The target was a DUF3617 domain-containing protein from unclassified Betaproteobacteria.

Target sequence: MTALLLTASAPVFAVAMQPGEWEFNSTTTSPLFATAQNSVFKYCVTKQDADNPEAWMARQSEKGECKLTPGERTADSMKWKMSCPRTNLHGSGAARLTGPATLEGEMKLAGNFQGHAVQMSTRMSGKRLGPCKS

Starting nanobody (VHH), numbered sequentially along the chain: QVQLQESGGGLVQPGGSLRLSCAASGSTSSIILMGWYRQVPGKERELVATIVLGALKFFADSARGRFTISRGNAKNTVYLQMNNLKPEDTAVYYCWSKRIPNLSKDTWGQGTQVTVSS

Modelled complex:
């Protein structure tokens, strides 16, 4: 659930991304945490997801805490913006393919709580494991 | 100035569930995050779950998929729902919070024992 929001970068590689089951590892840091927060999840990247990352982002935005808006895109990279209305956080992300079955990405969220800056950064990596199980 | 009171611990069989509660009192409007740590005797406390700004949720690997964290209708209460409990989940569970302006100072509850034993 929350891991899917943090992995909205998966559609960024839709043009060159191989369909299949992918495993994503993310690490979120913030001055709010003494210890980085880690997340691991799997996602089935379909050919439809790979061919149309903007539609994929729209579907993820309907289900999540944050809205994702596509930005600059190349054959192997994509950027996006994020707006999270419940927490009044805003931010952006970027991801790129680092090989035919690997990616790297990052996201940043920032905002203000009663006059104090709130900032969180996420780094993400992904790798294709094989065909989707379902 | 912020006080945290845990409840809901106890003895449960493997595979069972428990719901821990943490009620915050005092100057609670400045709380920016709440969460749960746990401690096995002889080991350091380990982070279990965190909820930031009442909405953004984070989990340790050991808790992911089995535990959920939520904020109650009264904004000063946070719950940890623990499902499919295992003997290695046995620990004292501590509620924990941070508030502005002093983010380096943590507030801790007194702890509640969770025991998973057949």
């Amino acid at each position: 659930m929350t891991a899917l929001l943090l992995t909205a970068s998966a559609p960024v590689f839709a043009v060159a991304m191989q369909p299949g089951e992918w495993e994503f590892n993310s690490t979120t840091t913030s001055p709010l945490f003494a210890t980085a927060q880690n997340s691991v999840f799997k996602y089935c990247v379909t050919k439809q997801d790979a061919d149309n990352p903007e539609a994929w982002m729209a579907r993820q935005s309907e289900k999540g805490e944050c809205k994702l808006t596509p930005g600059e895109r190349t054959a192997d990279s994509m950027k996006w913006k994020m707006s999270c209305p419940r927490t009044n956080l805003h931010g952006s992300g970027a991801a790129r393919l680092t090989g035919p079955a690997t990616l790297e990405g990052e996201m940043k969220l920032a905002g203000n709580f009663q006059g104090h800056a709130v900032q969180m950064s996420t780094r993400m990596s992904g790798k294709r494991l094989g065909p989707c199980k379902s | 100035q912020v006080q945290l009171q845990e409840s809901g611990g106890g003895l449960v069989q493997p595979g069972g569930s428990l719901r821990l509660s943490c009620a915050a009192s005092g100057s609670t409007s400045s709380i920016i995050l709440m969460g749960w740590y746990r401690q096995v005797p002889g080991k350091e406390r380990e982070l279990v779950a965190t909820i930031v700004l009442g909405a953004l949720k984070f989990f340790a690997d050991s808790a992911r998929g089995r535990f959920t964290i939520s904020r109650g209708n009264a904004k000063n209460t946070v719950y940890l729902q623990m499902n499919n409990l295992k003997p290695e989940d046995t620990a004292v569970y501590y509620c924990w919070s941070k508030r502005i302006p002093n983010l380096s100072k943590d507030t801790w509850g007194q702890g509640t024992q969770v025991t998973v034993s057949s």

All structures and binding effects described here were computed, and none was measured.

The first mutant was L33Y/V52W. Binder Leu33 in CDR1 lay against target loop residues Leu32 and Phe33, and binder Val52 in CDR2 also met that Phe33. Relative to the starting template, the mutant was predicted to be a far poorer binder. It could not be placed reliably on the target, possibly because two bulky rings crowded the same loop.

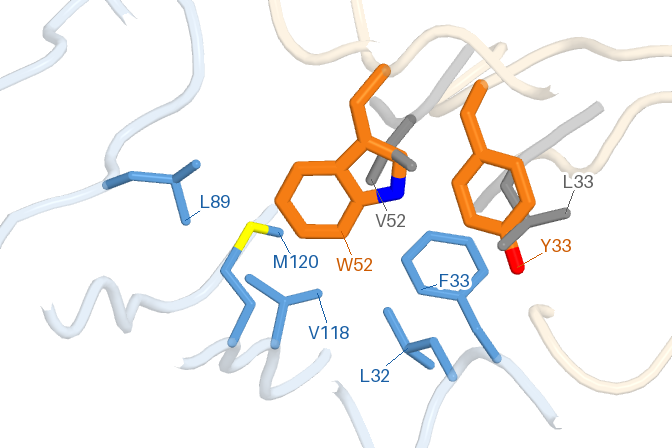
V52W and L33Y near target Leu32 and Phe33, with old side chains in gray, new ones in orange and target residues in blue. Each close-up shows one of several predicted models, with close polar atoms joined by dashes; some don't hold up in repeat predictions, and the text doesn't count them.

I100L/L103F changed CDR3, where Ile100 touched target Phe113, Gln114 and His116, and Leu103 touched target Leu32. With these changes, predicted binding went down. Leu100 lost target Gln114, Phe103 gained no partner, and framework Arg64 lost its contacts with target Asn38 and Ser39. The altered shapes may have nudged the binder enough to disturb that distant edge.

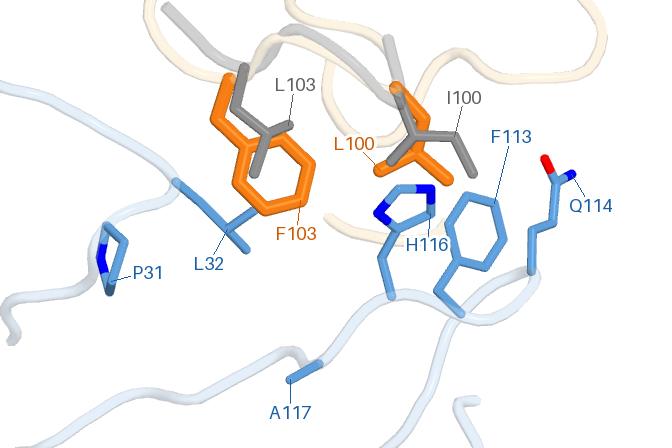
I100L and L103F with target Leu32, Phe113, Gln114 and His116.

S30V/I32L/L53V/I100L spanned all three CDRs. Binder Ser30 grazed target Phe113 and Gln114, Ile32 met target Leu32 and Phe113, Leu53 met target Thr87, Leu89 and Phe113, and Ile100 retained its starting contacts. The modelled grip was greatly loosened, and no trustworthy complex emerged. All four positions bordered target Phe113, so the fit around that ring may have depended on shape as well as hydrophobicity.

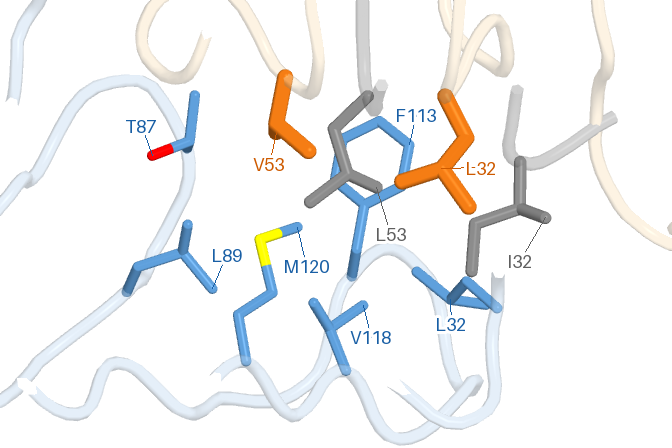
L53V and I32L with target Leu32, Thr87, Leu89 and Phe113.

F59V/I100V shortened two side chains: CDR2 Phe59, which brushed target Asn38, and Ile100, beside target Phe113. The mutant was predicted to be a better binder and became the template. Val59 still brushed target Asn38, and Val100 kept target Phe113, Gln114 and His116. Valine preserved isoleucine's branching near the backbone, which may have suited this spot, but the unchanged contacts did not explain the gain.

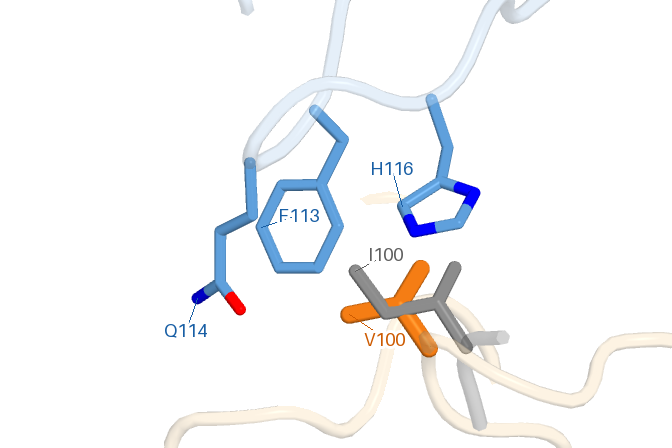
I100V with target Phe113, Gln114 and His116.

In A55F/W96M, CDR2 Ala55 had rested against target Glu65, while CDR3 Trp96 had no lasting partner. Computed binding stayed about flat, and the template was kept. Phe55 additionally reached target Cys66, Thr87 and Leu89, and Met96 made no steady contact. Either the extra contact was worth little or the loss of tryptophan offset it.

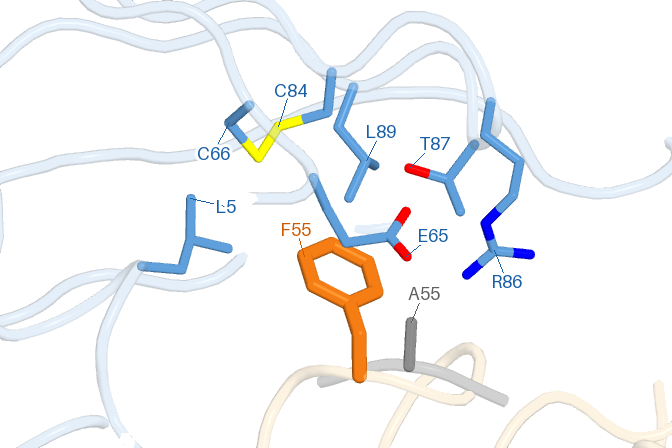
A55F with target Glu65, Cys66, Thr87 and Leu89.

I32V/L33V trimmed CDR1, where Ile32 touched target Leu32 and Phe113, and Leu33 touched target Leu32 and Phe33. The predicted grip remained much as it was, so neither change was adopted. Val32 kept both partners, Val33 only skimmed target Leu32, and binder Pro101 settled against target His116. Smaller hydrophobic side chains appeared tolerable here.

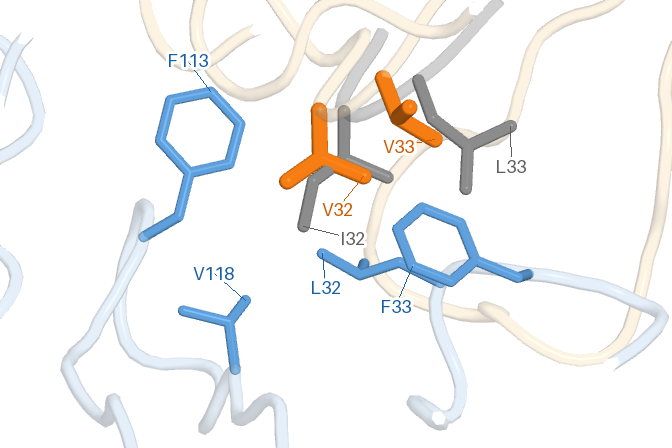
I32V and L33V with target Leu32, Phe33 and Phe113.

L33V/K57T combined the same trimming of Leu33 with replacement of CDR2 Lys57, which grazed target Thr7. It gave an essentially equivalent binder in the prediction and was set aside. Val33 again only skimmed target Leu32, and Thr57 had no steady partner. Binder Val52 gained target Leu32 and binder Arg64 hydrogen-bonded to target Ser39, perhaps making up the difference.

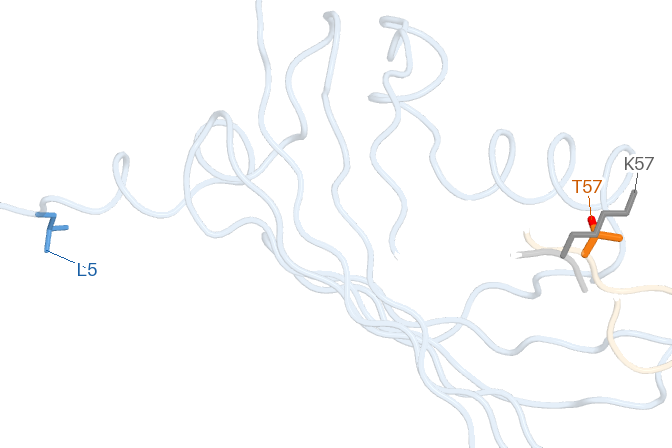
K57T near target Leu5.

L53Y/F58N replaced two well-connected CDR2 residues. Leu53 lay against target Thr87, Leu89 and Phe113, and Phe58 against target Thr28, Phe33, Gln37 and Met120. Predicted binding fell steeply, leaving no dependable binding mode. Asparagine probably could not cover the surface that the phenyl ring had, and tyrosine may have been too large at position 53.

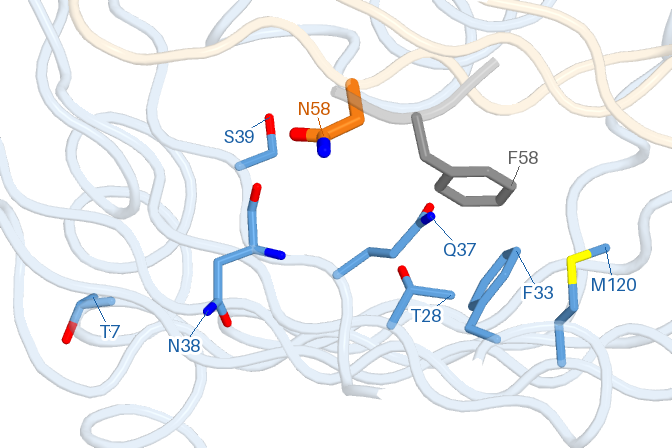
F58N with target Thr28, Phe33, Gln37 and Met120.

I32T/P101F altered Ile32, between target Leu32 and Phe113, and CDR3 Pro101, which lightly touched target His116. The computed grip was much weakened, and the binder's placement became uncertain. A hydroxyl between two nonpolar side chains may have been costly, as may a large ring in place of proline.

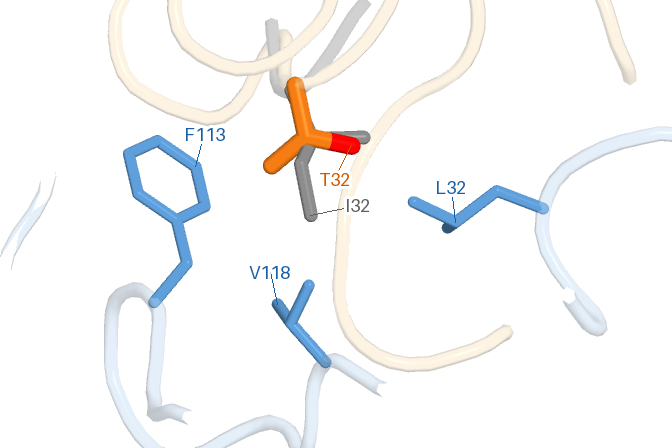
I32T, overlaid on the template's pose, with target Leu32, Phe113 and Val118.

Next came I31L/V52S/L53F/L56N. Binder Ile31 brushed target Phe113, Val52 met target Phe33, Leu53 met target Thr87, Leu89 and Phe113, and Leu56 met target Leu89 and Met120. Against the template, this was modelled as a far poorer binder, with no credible docked arrangement. Serine and asparagine removed nonpolar surface from CDR2, a plausible cause, although no single change was isolated.

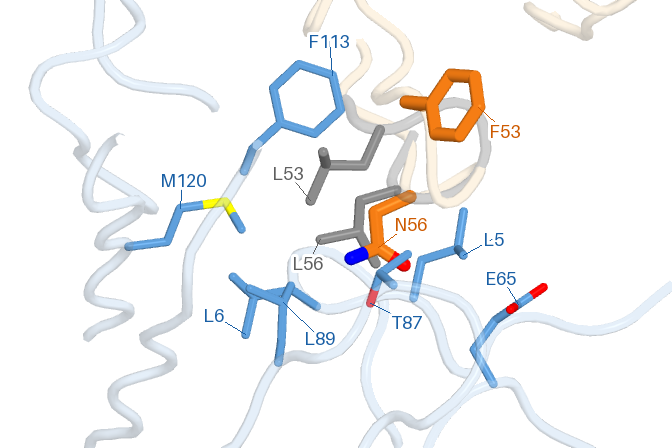
L53F and L56N, overlaid on the template's pose, with target Thr87, Leu89, Phe113 and Met120.

L33V/K57T/V59F/P101T revisited an earlier pair and restored Phe59. Binder Leu33 had contacted target Leu32 and Phe33, while Lys57, Val59 and Pro101 only grazed target Thr7, Asn38 and His116, respectively. Predicted binding went up, and this mutant became the template.

Val33 sat against target Leu32, and the other three new residues made little or no contact. Binder Ile32 gained target Val118, framework Asp61 and Arg64 hydrogen-bonded to target Ser39, and Val100 lost target Gln114. Since L33V/K57T had been neutral, the changes at 59 and 101 probably contributed, perhaps by adjusting how the binder was seated.

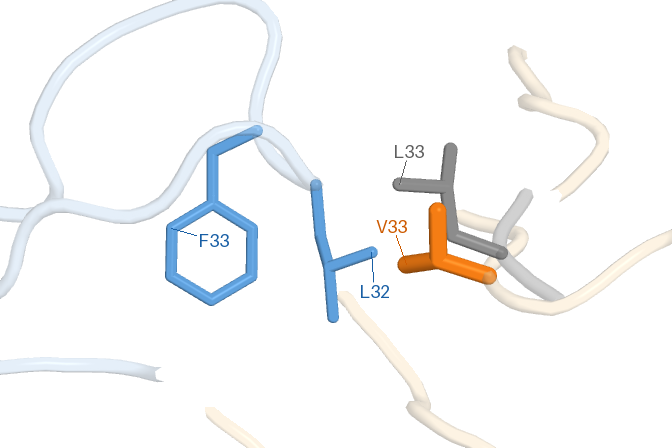
L33V with target Leu32 and Phe33.

In T50I/L53I/L103P/D106V, CDR2 Thr50 had hydrogen-bonded to target Gln37, and Leu53 had touched target Thr87, Leu89 and Phe113. In CDR3, Leu103 had met target Leu32 and Asp106 had brushed target Ala34. The predicted grip was loosened.

Ile50 met target Phe33 but lacked the hydrogen-bonding hydroxyl, Ile53 lost target Leu89, and Pro103 and Val106 had no steady partners. Binder Leu56 gained target Thr7, but Val33, Val52 and Trp96 lost contacts with the target's Leu32–Phe33 loop. A thinner hold on that loop was a likely cause.

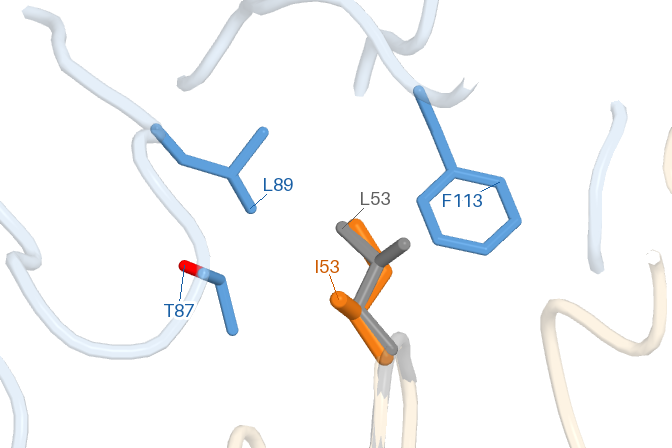
L53I with target Thr87, Leu89 and Phe113.

T57K/S104T changed Thr57, which skimmed target Glu65, and CDR3 Ser104, which had no regular partner. The mutant was computed to be an equivalent binder, and the template stood. Neither new residue made steady contact, so the restored lysine apparently formed no lasting salt bridge with target Glu65.

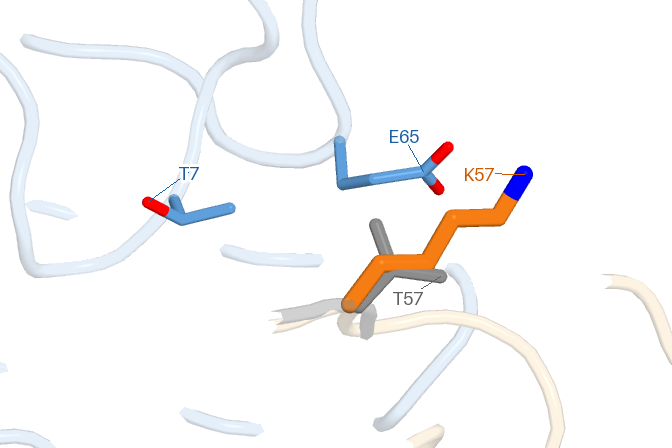
T57K near target Thr7 and Glu65.

I32Q/T50N/T57N/V100H introduced four polar residues. Binder Ile32 had touched target Leu32, Phe113 and Val118, and Val100 target Phe113 and His116. Thr50 had hydrogen-bonded to target Gln37, and Thr57 had skimmed target Glu65. Modelled binding dropped sharply.

The binder shifted, with Gln32 and Asn50 hydrogen-bonding to the target backbone at Ala117 and Leu32, and framework Tyr37 at Ala34. Asn57 and His100 had no steady partners, and binder Ser29 lost its backbone hydrogen bond to target Gln114. The new bonds apparently could not replace the nonpolar cover that positions 32 and 100 had given target Phe113.

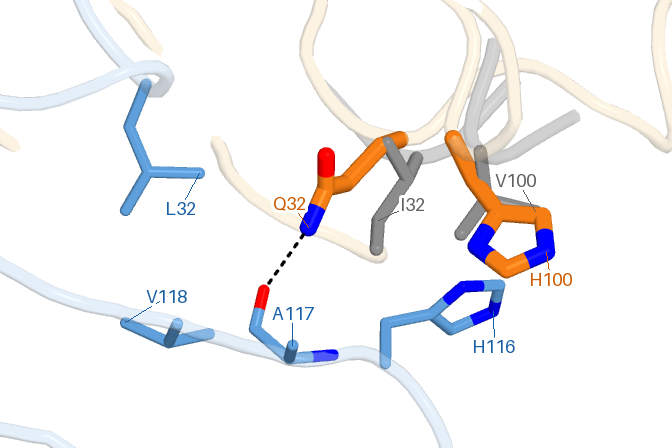
I32Q and V100H, with the template overlaid on the new pose, near target Leu32, His116, Ala117 and Val118.

F58Q/W96V replaced two aromatics. Phe58 contacted target Thr28, Phe33, Gln37 and Met120, and Trp96 by now lay against target Phe33 and Ala34. The computed grip was greatly loosened. Gln58 hydrogen-bonded to target Gln37 and still touched target Phe33, but lost the other two partners. Val96 made no steady contact, and binder Asp61 let go of target Ser39 and Val40. Removing both rings from around target Phe33 probably cost far more than one hydrogen bond returned.

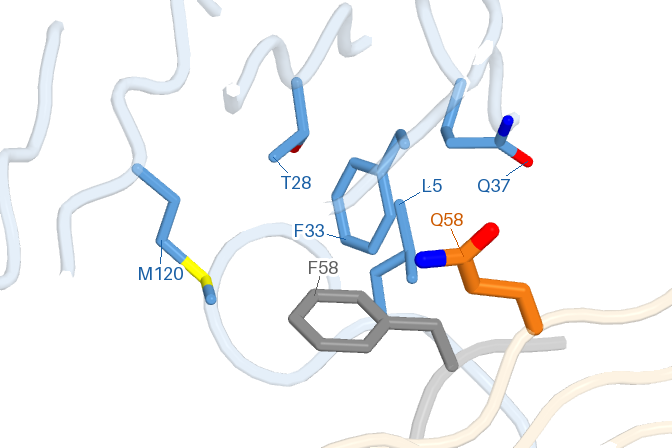
F58Q with target Thr28, Phe33, Gln37 and Met120.

S29N/F58P changed CDR1 Ser29, whose backbone hydrogen-bonded to target Gln114, and again Phe58, beside target Phe33 and Met120. The mutant was predicted to be a much poorer binder, and its position on the target was unresolved. Asparagine could in principle have kept a backbone bond, so proline, which removed the aromatic ring and constrained the chain, was the likelier cause.

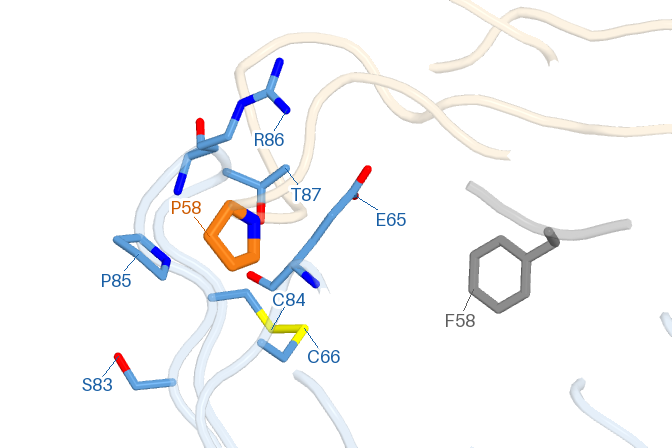
F58P, overlaid on the template's pose, with target Glu65, Cys66, Arg86 and Thr87.

I32V/D106A shortened Ile32, which touched target Leu32, Phe113 and Val118, and Asp106, which brushed target Ala34. Predicted binding rose, and both changes entered the template. Val32 lost only target Val118, and Ala106 had no steady partner. Framework Tyr37 gained target Ala34 and a hydrogen bond to the backbone of target Thr35, while binder Thr50 gained target Phe33 as Val52 lost it. Removing the carboxylate may have let the target loop settle closer, although the two changes were not tested separately.

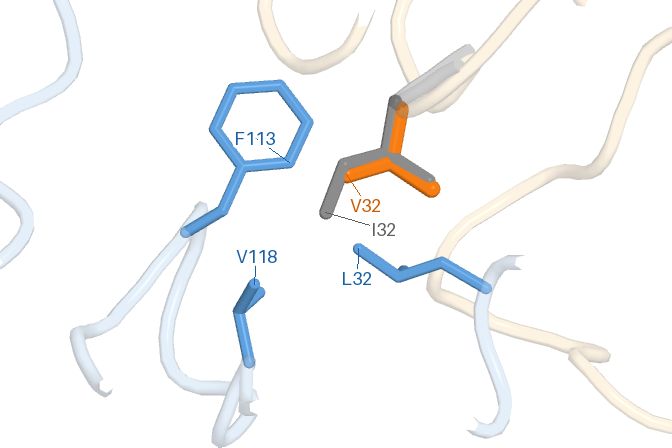
I32V with target Leu32, Phe113 and Val118.

S29L/A55L/T57L/F59L introduced four leucines. Binder Ser29 had made its backbone bond to target Gln114, Ala55 had met target Arg86, Thr57 had grazed target Thr2, and Phe59 had met target Met1. The modelled grip was substantially loosened.

Leu29 kept the backbone bond, Leu55 met target Thr87, Leu57 reached target Phe33 and Gln37, and Leu59 had no steady partner. Binder Val33 lost target Leu32, and Tyr37 lost target Ala34 and Thr35. The added bulk may have displaced the binder from that loop.

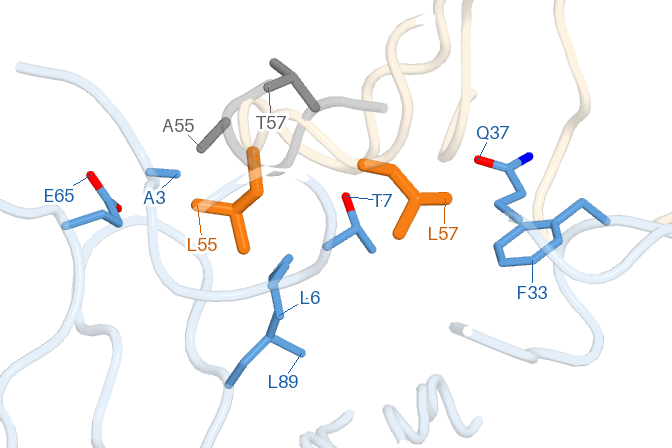
A55L and T57L, with the template overlaid on the new pose, near target Phe33, Gln37, Glu65 and Leu89.

The best design was therefore the template formed by I32V/D106A. It differed from the start by I32V/L33V/K57T/I100V/P101T/D106A and was predicted to bind far better, with a confidently modelled interface.

Final sequence: QVQLQESGGGLVQPGGSLRLSCAASGSTSSIVVMGWYRQVPGKERELVATIVLGALTFFADSARGRFTISRGNAKNTVYLQMNNLKPEDTAVYYCWSKRVTNLSKATWGQGTQVTVSS

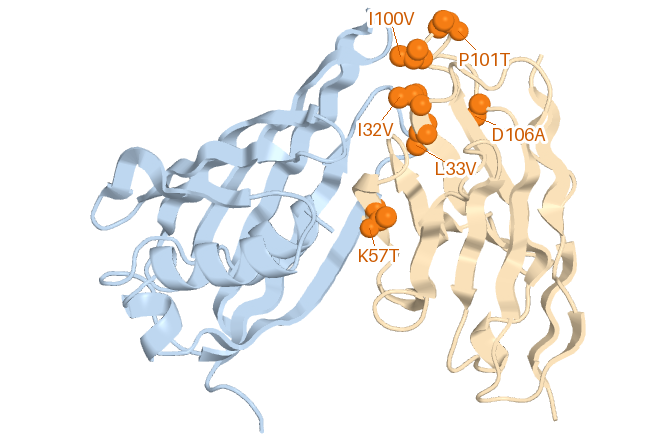
The whole final complex, with the target in pale blue, the binder in pale orange and side chains that differ from the start as orange spheres.

Overall, the predictions favored close nonpolar cover of target Leu32, Phe33 and Phe113. Compact valines suited binder positions 32, 33 and 100, with Val52, Lys98 and Leu103 also surrounding target Leu32. Aromatic Phe58 and Trp96 flanked target Phe33, Leu53 spanned target Thr87, Leu89 and Phe113, and Leu56 joined Phe58 at target Met120. Hydrogen bonds completed the interface, from binder Ser29 to target Gln114, Tyr37 to target Thr35, Thr50 to target Gln37, Asp61 to target Ser39 and Val40, and Lys98 to the backbone of target Pro31 and Phe33.

Every mutant that replaced Leu53 or Phe58 was predicted to bind less well, although each carried other changes. The predictions also argued against polar residues at 32 or 100, large rings at 33 and 52 together, and wholesale addition of leucines at the rim. They favored keeping the hydrophobic CDR2 anchors and making small changes, mostly trims, around them.